Side-chain substitutions in a minibinder against a MazF family protein

The target was a MazF family transcriptional regulator from Alphaproteobacteria, and the sequence used may represent only one domain of it.

Target sequence: MTCKPGILVVVPFPFADLSFRKKRPVLALTFPDRYGDFIGLAITSVPTQENAMHLEPSDLIIGALPLPSWIRLDKVYTLGTESITRELAEVRPDVLVRIIRSTCAIVGLASAVTPL

The site combined a helical stretch near the target's C-terminus with neighbouring strands and loops. The binder was a helical miniprotein of 91 residues.

Starting binder sequence: MTEMEKFLRKNAKFLKRKLKKMSKRDRSKIILLLAQGVLIENGDEEIIEKQANAAYSKGEDNAEEILDILIKKAKNKKVKKGLKIIKEIAS

Computed backbone of the complex, before any changes:
Amino acid sequence: MTCKPGILVVVPFPFADLSFRKKRPVLALTFPDRYGDFIGLAITSVPTQENAMHLEPSDLIIGALPLPSWIRLDKVYTLGTESITRELAEVRPDVLVRIIRSTCAIVGLASAVTPL
Amino acid sequence: MTEMEKFLRKNAKFLKRKLKKMSKRDRSKIILLLAQGVLIENGDEEIIEKQANAAYSKGEDNAEEILDILIKKAKNKKVKKGLKIIKEIAS
């Protein structure tokens, strides 16, 4: 399965010590590279105010999310397209560009300084 | 002026400072994301797939080379301008 910028997909997401993979929605920000890897943002159904954007139904041009959702602007991952199990939705291009700007404004702060 | 160009000009010093402190890999991710934003805003996202994959085939995550390819191939003046600003920030 492949991706393009702006689609919301379901991937098995590695998590700690339980030997089970949790499936999470992810917003794809890029096309896949030659290795089949793309950059994505984690999405949560837990209301999150800091470094997050609430995703409204009007932000989507295709599909819907089953739960209220927040895009974690600081949770940037490199993921393989072979891990994609479902396509859920697609955000509007203007929304996607706003997300990209917001993520680029905040990424890297934690590695060098206390988060603002 | 486009929203991406406004963003890049407003945040140029901040982004330049952040990029200098990042690993090569993280810097490349940010540069590619910024370039993606410029291309999406102007409807040129397919150029990234064609041309960025050619640059990645060198076996290096070298966003500066990818950016140079994108600048060379950009047809839209607003795209070329935005990509050049990203190159200046990344230099």
């Amino acid at each position: 399965m492949t991706c393009k910028p702006g689609i919301l997909v379901v991937v098995p997401f590695p998590f700690a010590d339980l030997s089970f993979r949790k499936k999470r929605p992810v917003l794809a920000l890029t096309f896949p590279d030659r290795y089949g890897d793309f950059i994505g943002l984690a999405i949560t159904s837990v209301p999150t105010q800091e470094n997050a954007m609430h995703l409204e139904p009007s932000d989507l041009i295709i599909g819907a999310l089953p739960l209220p959702s927040w895009i974690r602007l600081d949770k940037v991952y490199t993921l393989g397209t072979e891990s994609i199990t479902r396509e859920l939705a697609e955000v509007r291009p203007d929304v996607l560009v706003r997300i990209i700007r917001s993520t680029c404004a905040i990424v890297g702060l934690a590695s060098a300084v206390t988060p603002l | 002026m486009t929203e991406m160009e406004k963003f890049l000009r407003k945040n140029a010093k901040f982004l330049k400072r952040k990029l200098k402190k990042m690993s090569k890999r993280d810097r490349s991710k940010i540069i590619l994301l910024l370039a993606q934003g410029v291309l999406i805003e102007n409807g040129d996202e397919e150029i990234i797939e064609k041309q960025a994959n050619a640059a990645y085939s060198k076996g290096e995550d070298n966003a500066e080379e990818i950016l140079d390819i994108l600048i060379k191939k950009a047809k839209n003046k607003k795209v070329k301008k935005g990509l050049k600003i990203i190159k200046e920030i990344a230099s």

All structures and binding outcomes described here were predicted by computation, and none came from an experiment. Each variant was built on the current lead, the best design up to that point, and compared with it.

At the outset, the binder's first helix lay along target residues V97 to L109. Its second helix reached the target's P5, L29, I39 and T78 as well as the helical stretch, while its third met the target loop bearing F31, D33 and R34.

The first substitution, S57W in the third helix, made the binder a presumably inferior partner in the prediction. The serine had rested against target R34 and shared a backbone hydrogen bond with it. Tryptophan kept the bond but leaned on target D33 instead, and binder F14 and K18 both lost target L109. The bulky ring may have shifted the binder while gaining little from a charged neighbour.

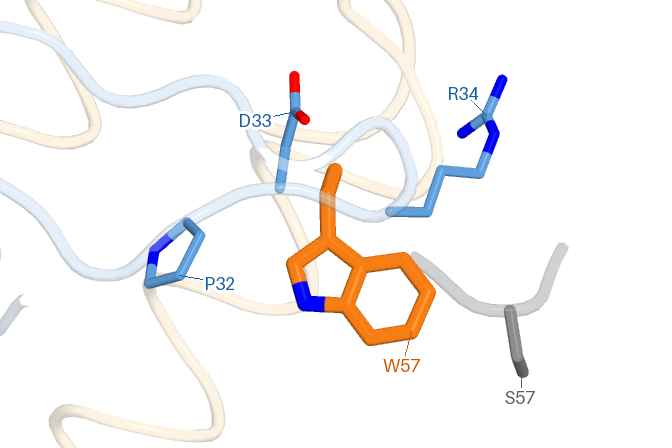
S57W beside target P32, D33 and R34, with the old binder laid onto the new pose, the old side chain gray, the new one orange and target residues blue. Each close-up shows one of several predicted models, with close polar atoms joined by dashes; some don't hold up in repeat predictions, and the text doesn't count them.

With G59Y engineered into a binder loop, the target was expected to find it a looser partner. Glycine had only grazed target R34, and tyrosine found no lasting contact. The ring thus added nothing to the interface, and may have cost the loop a conformation that glycine adopts easily.

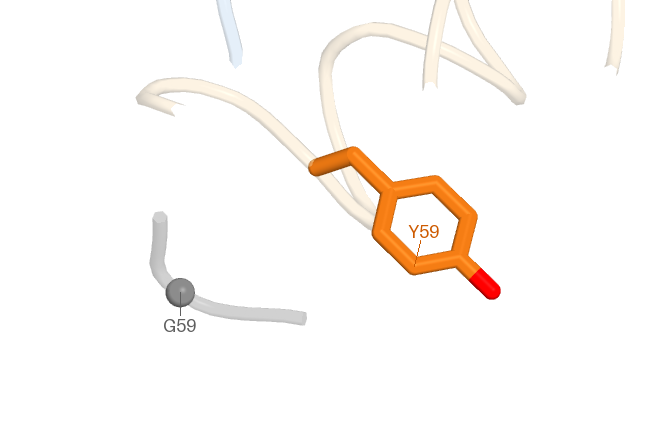
G59Y, with the old binder laid onto the new pose and no target residue near enough to be drawn.

E3W, in the first helix, seemed from the modelling to hurt binding severely. The glutamate had made only glancing contact with target R101, yet the variant could not be placed reliably on the target. Losing a negative charge near that arginine may have mattered, but so faint a contact hardly explained the size of the effect.

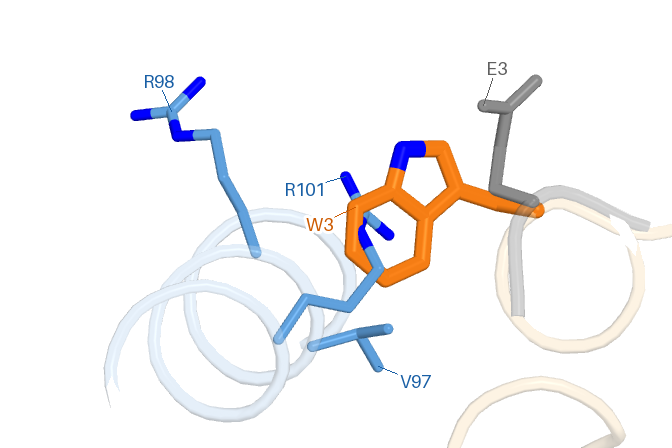
E3W near target V97, R98 and R101, with the variant laid onto the earlier design's pose.

The E41Y variant lost a great deal of predicted affinity. This glutamate of the second helix had lain against target V97, and with tyrosine there the binding arrangement became uncertain. A flexible acidic side chain plausibly suited a spot near target R101 better than a rigid ring did.

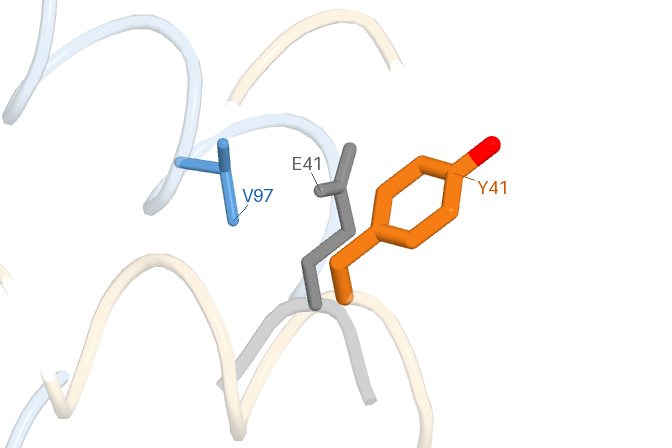
E41Y beside target V97.

With F7V present, the binder's modelled hold on the target loosened sharply. The phenylalanine had extended from the first helix to cover target R101 and A105, whereas the valine variant gave no dependable complex. Valine is also nonpolar, but was probably too short to span that surface, and it is less favourable in a helix.

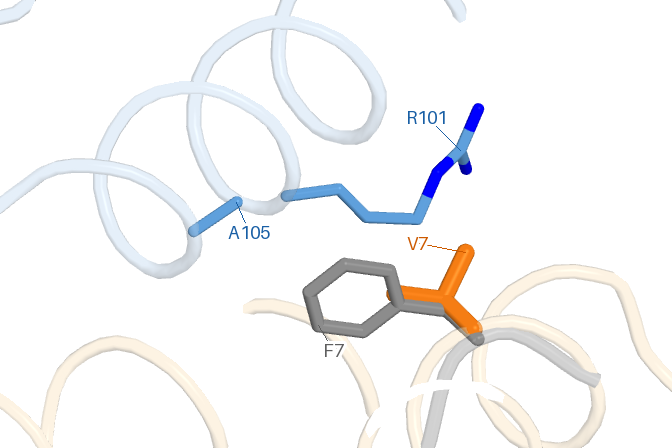
F7V near target R101 and A105, with the variant laid onto the earlier design's pose.

K18M, further along the first helix, left the binder far inferior to the current lead in predicted binding. Lysine had met target G108 and L109, and methionine kept only G108. Binder I30 also lost target V107 and binder I40 lost target P5, although binder L33 gained target I100. A positive charge may be useful at the end of the target's helix, where the backbone carries partial negative charge, but the contacts did not establish this.

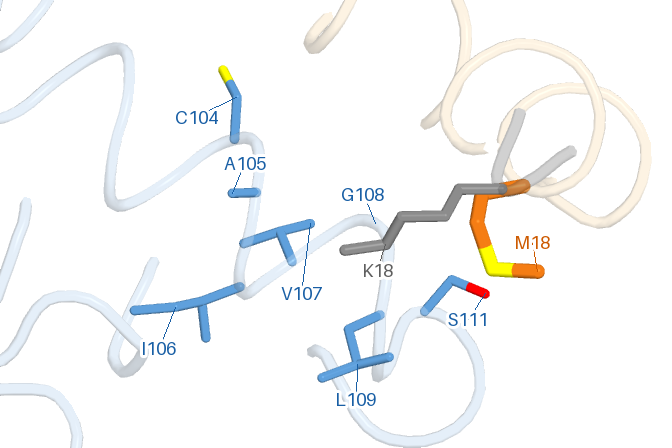
K18M beside target C104 through L109 and S111.

R25F, in the second helix, was computed to give the target a looser partner. Arginine had brushed target T78, while phenylalanine made no stable contact. Elsewhere, binder Y56 gained target F31, and binder E45 formed a salt bridge with target K4 but also approached the like charge of target E90. An aromatic ring with nothing to bury it may have been a liability.

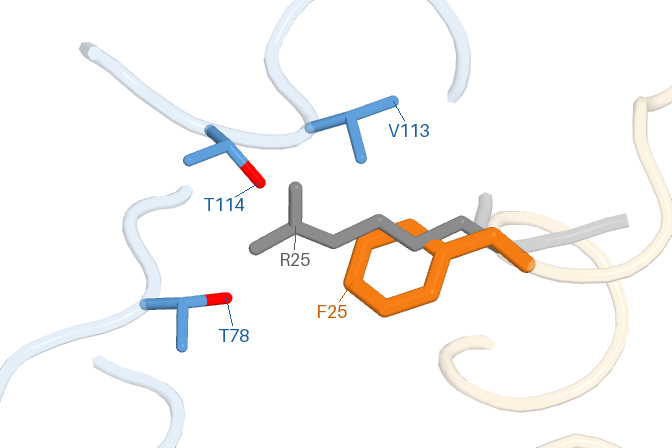
R25F with target T78, V113 and T114.

Taken together, I30Q, L33E, L34F and S57T appeared in the prediction to damage binding badly. Binder I30 had met target V107, binder L33 had met target L29, I39 and C104, binder L34 had met target C104, and binder S57 had bonded to target R34. The variant had no trustworthy binding mode. Putting polar and charged groups into a nonpolar patch was a likely cause, though no single substitution could be blamed.

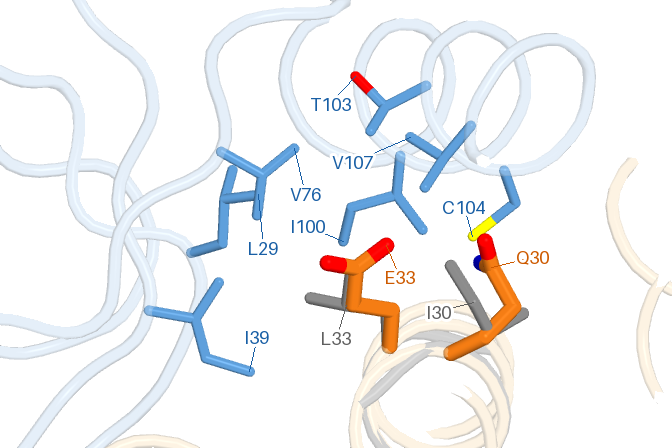
L33E and I30Q near target L29, I39, C104 and V107, with the variant laid onto the earlier design's pose.

The Q36L variant gained predicted affinity. Glutamine, in the second helix, had touched only target P5, whereas leucine also reached target T30 and F31. Binder Y56 picked up target P32, while binder K18 lost target L109. Leucine presumably suited this largely nonpolar surface because it could be buried without leaving an amide short of hydrogen bonds. This variant became the current lead.

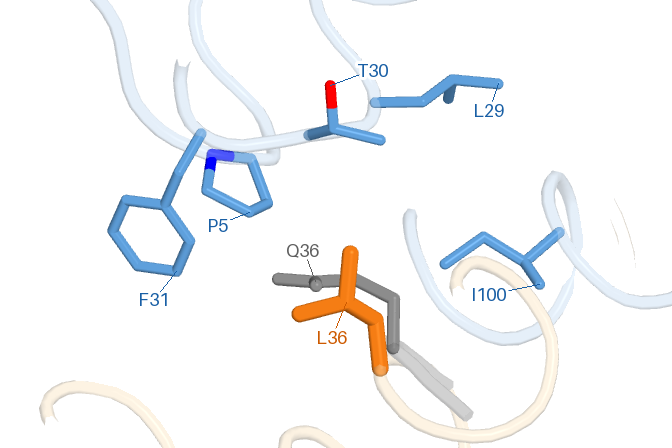
Q36L among target P5, L29, T30, F31 and I100.

Once L33F was introduced, the computed grip on the target weakened greatly. In the current lead, the binder's leucine sat against target L29, and with phenylalanine the complex could not be modelled with any assurance. Since both residues are hydrophobic, the likelier difficulty was the size and shape of the ring.

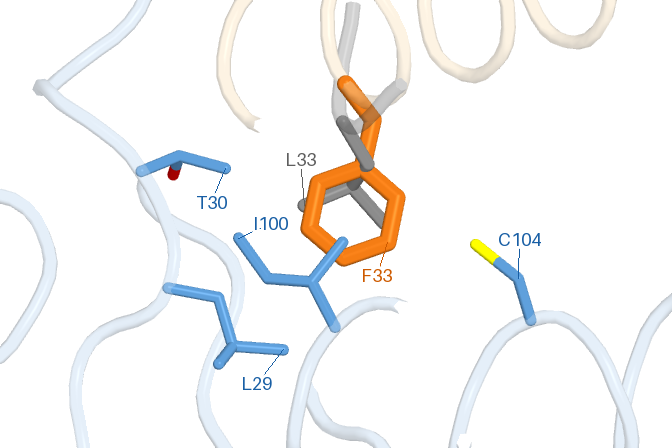
L33F among target L29, T30, I100 and C104.

F7E made the binder, by prediction, much poorer than the current lead. The phenylalanine's contacts with target R101 and A105 gave way to an unresolved arrangement, even though glutamate could in principle have paired with the arginine. Alongside the valine result, this suggested that the position needed a broad nonpolar face.

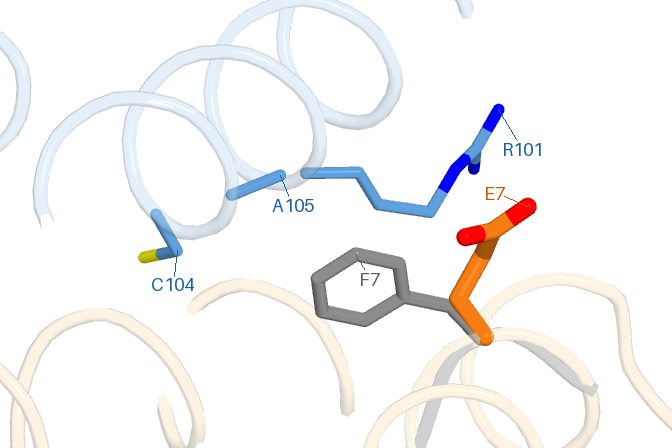
F7E near target R101, C104 and A105, with the variant laid onto the earlier design's pose.

With L33W in the binder, the target was predicted to find it a much looser partner. The leucine contact with target L29 was again replaced by no credible placement. Both aromatic residues had now fared badly here, consistent with a snug space that admitted leucine but not a ring.

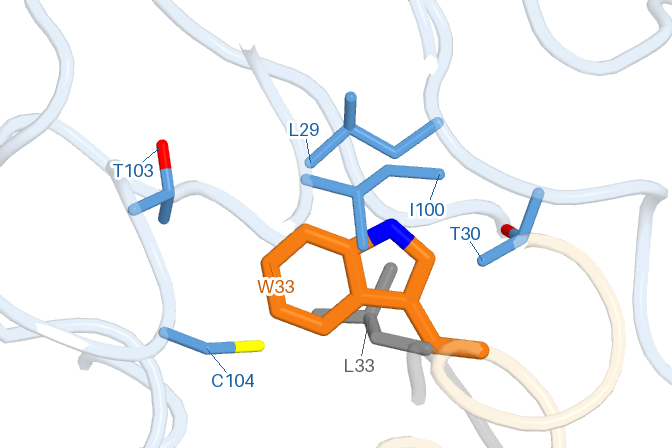
L33W among target L29, T30, I100, T103 and C104.

E60L, in the loop after the third helix, seemed to help modelled binding. Glutamate had stood close to the like charge of target D33. Leucine instead lay against target D33, D37 and F38, with a backbone hydrogen bond to D33. Binder Y56 traded target P32 for R34, including a hydrogen bond between their backbones, and binder I30 gained target C104. Relief of repulsion and added nonpolar contact probably both contributed, and the substitution was carried forward.

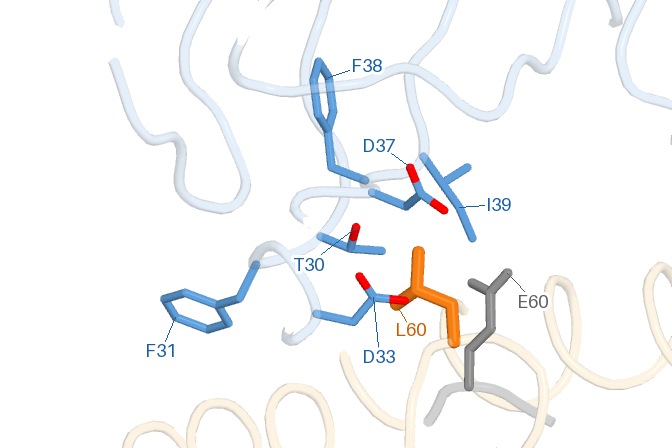
E60L beside target D33, D37, F38 and I39.

The variant combining F14Y, L15F, K18R and A55I gained affinity in the calculation. In the first helix, F15 covered target C104, G108 and L109, where leucine had merely skimmed C104, and R18 added target L109 to the lysine's contact with G108. Position 14 stayed marginal, its light touch moving from target C104, A105 and G108 to L109. In the third helix, I55 settled on target F31 and D33, where alanine had scarcely reached D33.

Binder L36 also gained target I100, while binder L32 and L36 lost target T30 and binder K29 lost its hydrogen bond to target T78. Larger side chains seemed to fill out both ends of the interface, but the credit could not be divided among them. All four were kept in the current lead.

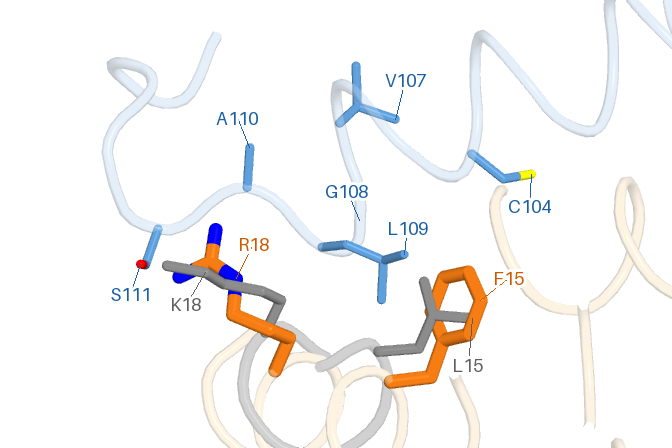
K18R and L15F beside target C104 and V107 through S111.

With R25E present, the binder's hold was expected to stay about the same, and the current lead was retained. Neither arginine nor glutamate made a persistent target contact. As reversing the charge was tolerated and phenylalanine had not been, this position appeared to prefer a polar residue of either sign.

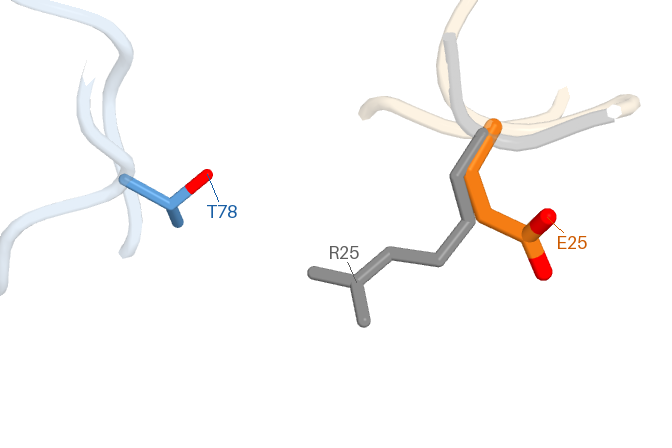
R25E near target T78.

The reversion L60E left the binder inferior to the current lead in predicted binding. Leucine had by then been resting on target D37, F38 and I39, and glutamate returned to its unfavourable place near target D33. Binder I55 lost target F31 and D33, and binder L36 exchanged target I100 for T30. This supported the inference that an acid was poorly suited here, and leucine was kept.

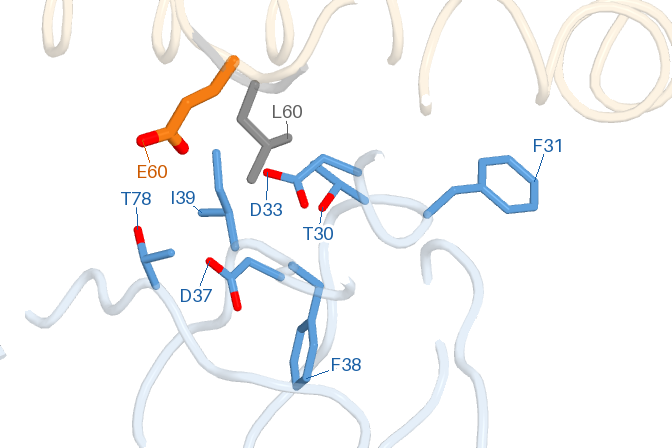
L60E beside target D33, D37, F38 and I39.

I69E, in the fourth helix, was predicted to leave the binder an essentially unchanged partner, and was not adopted. Neither residue engaged the target consistently, which probably explained why so large a change in chemistry mattered so little.

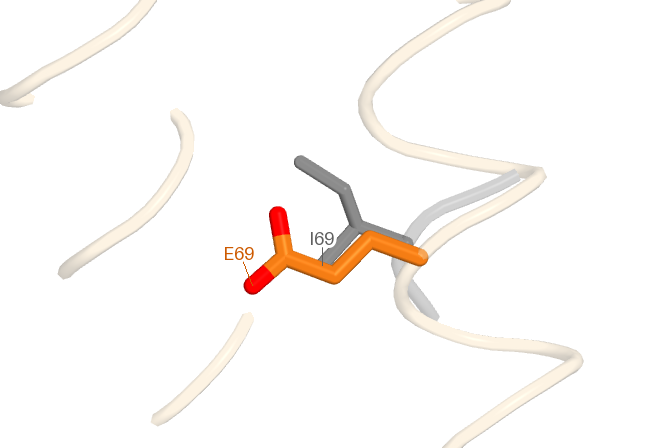
I69E, with no target residue near enough to be drawn.

I55M seemed binding-neutral in the model, so isoleucine stayed. Methionine preserved the contacts with target F31 and D33. Binder L36 swapped target I100 for T30, binder I30 lost target C104, and binder L60 lost target F38, with no clear net effect. Either nonpolar side chain apparently served at this position.

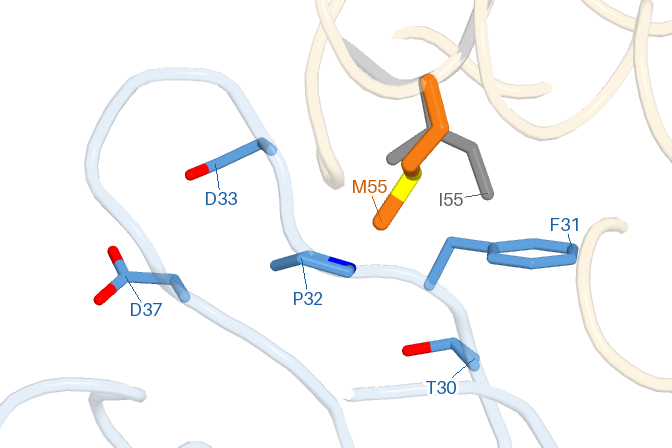
I55M beside target T30 through D33 and D37.

The best design overall therefore carried F14Y, L15F, K18R, Q36L, A55I and E60L. Its predicted binding was far better than that of the starting binder, and its interface was modelled with confidence.

Final binder sequence: MTEMEKFLRKNAKYFKRRLKKMSKRDRSKIILLLALGVLIENGDEEIIEKQANAIYSKGLDNAEEILDILIKKAKNKKVKKGLKIIKEIAS

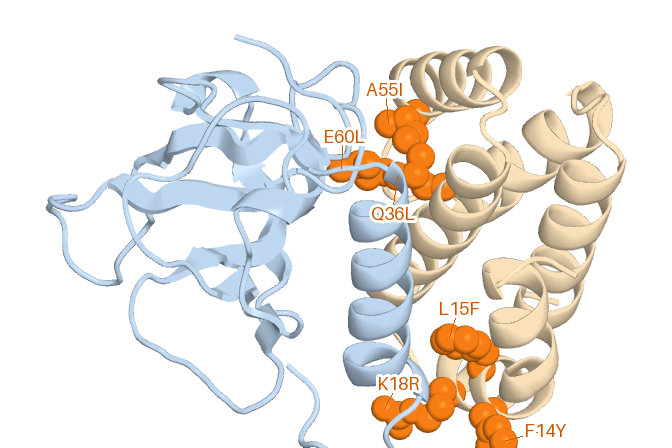
The final complex, with the target pale blue, the binder pale orange and the side chains that differ from the start shown as orange spheres.

Against this target, the predictions favoured well-fitted nonpolar contact across the site. Along the target's helix, they favoured phenylalanine at binder position 7, over target R101 and A105, and glutamate at 41, which formed a salt bridge with target R101 in the final model. Binder F15 and R18 covered target G108 and L109, although their benefit was seen only within a group of substitutions. At the centre, leucine was preferred at binder position 33, against target L29 and C104, and at 36, against target P5 and I100. By the target's loop and strand, the predictions favoured isoleucine or methionine at binder position 55, serine over tryptophan at 57, and leucine at 60.

The changes they disfavoured were an acid at binder position 60 near target D33, aromatic rings at 33 or 41, a short or charged residue at 7, and methionine at 18. Large aromatics at the binder's peripheral positions 3, 25 and 59 were also predicted to weaken binding, whereas glutamate was tolerated at 25 and 69, where it made no lasting contact with the target.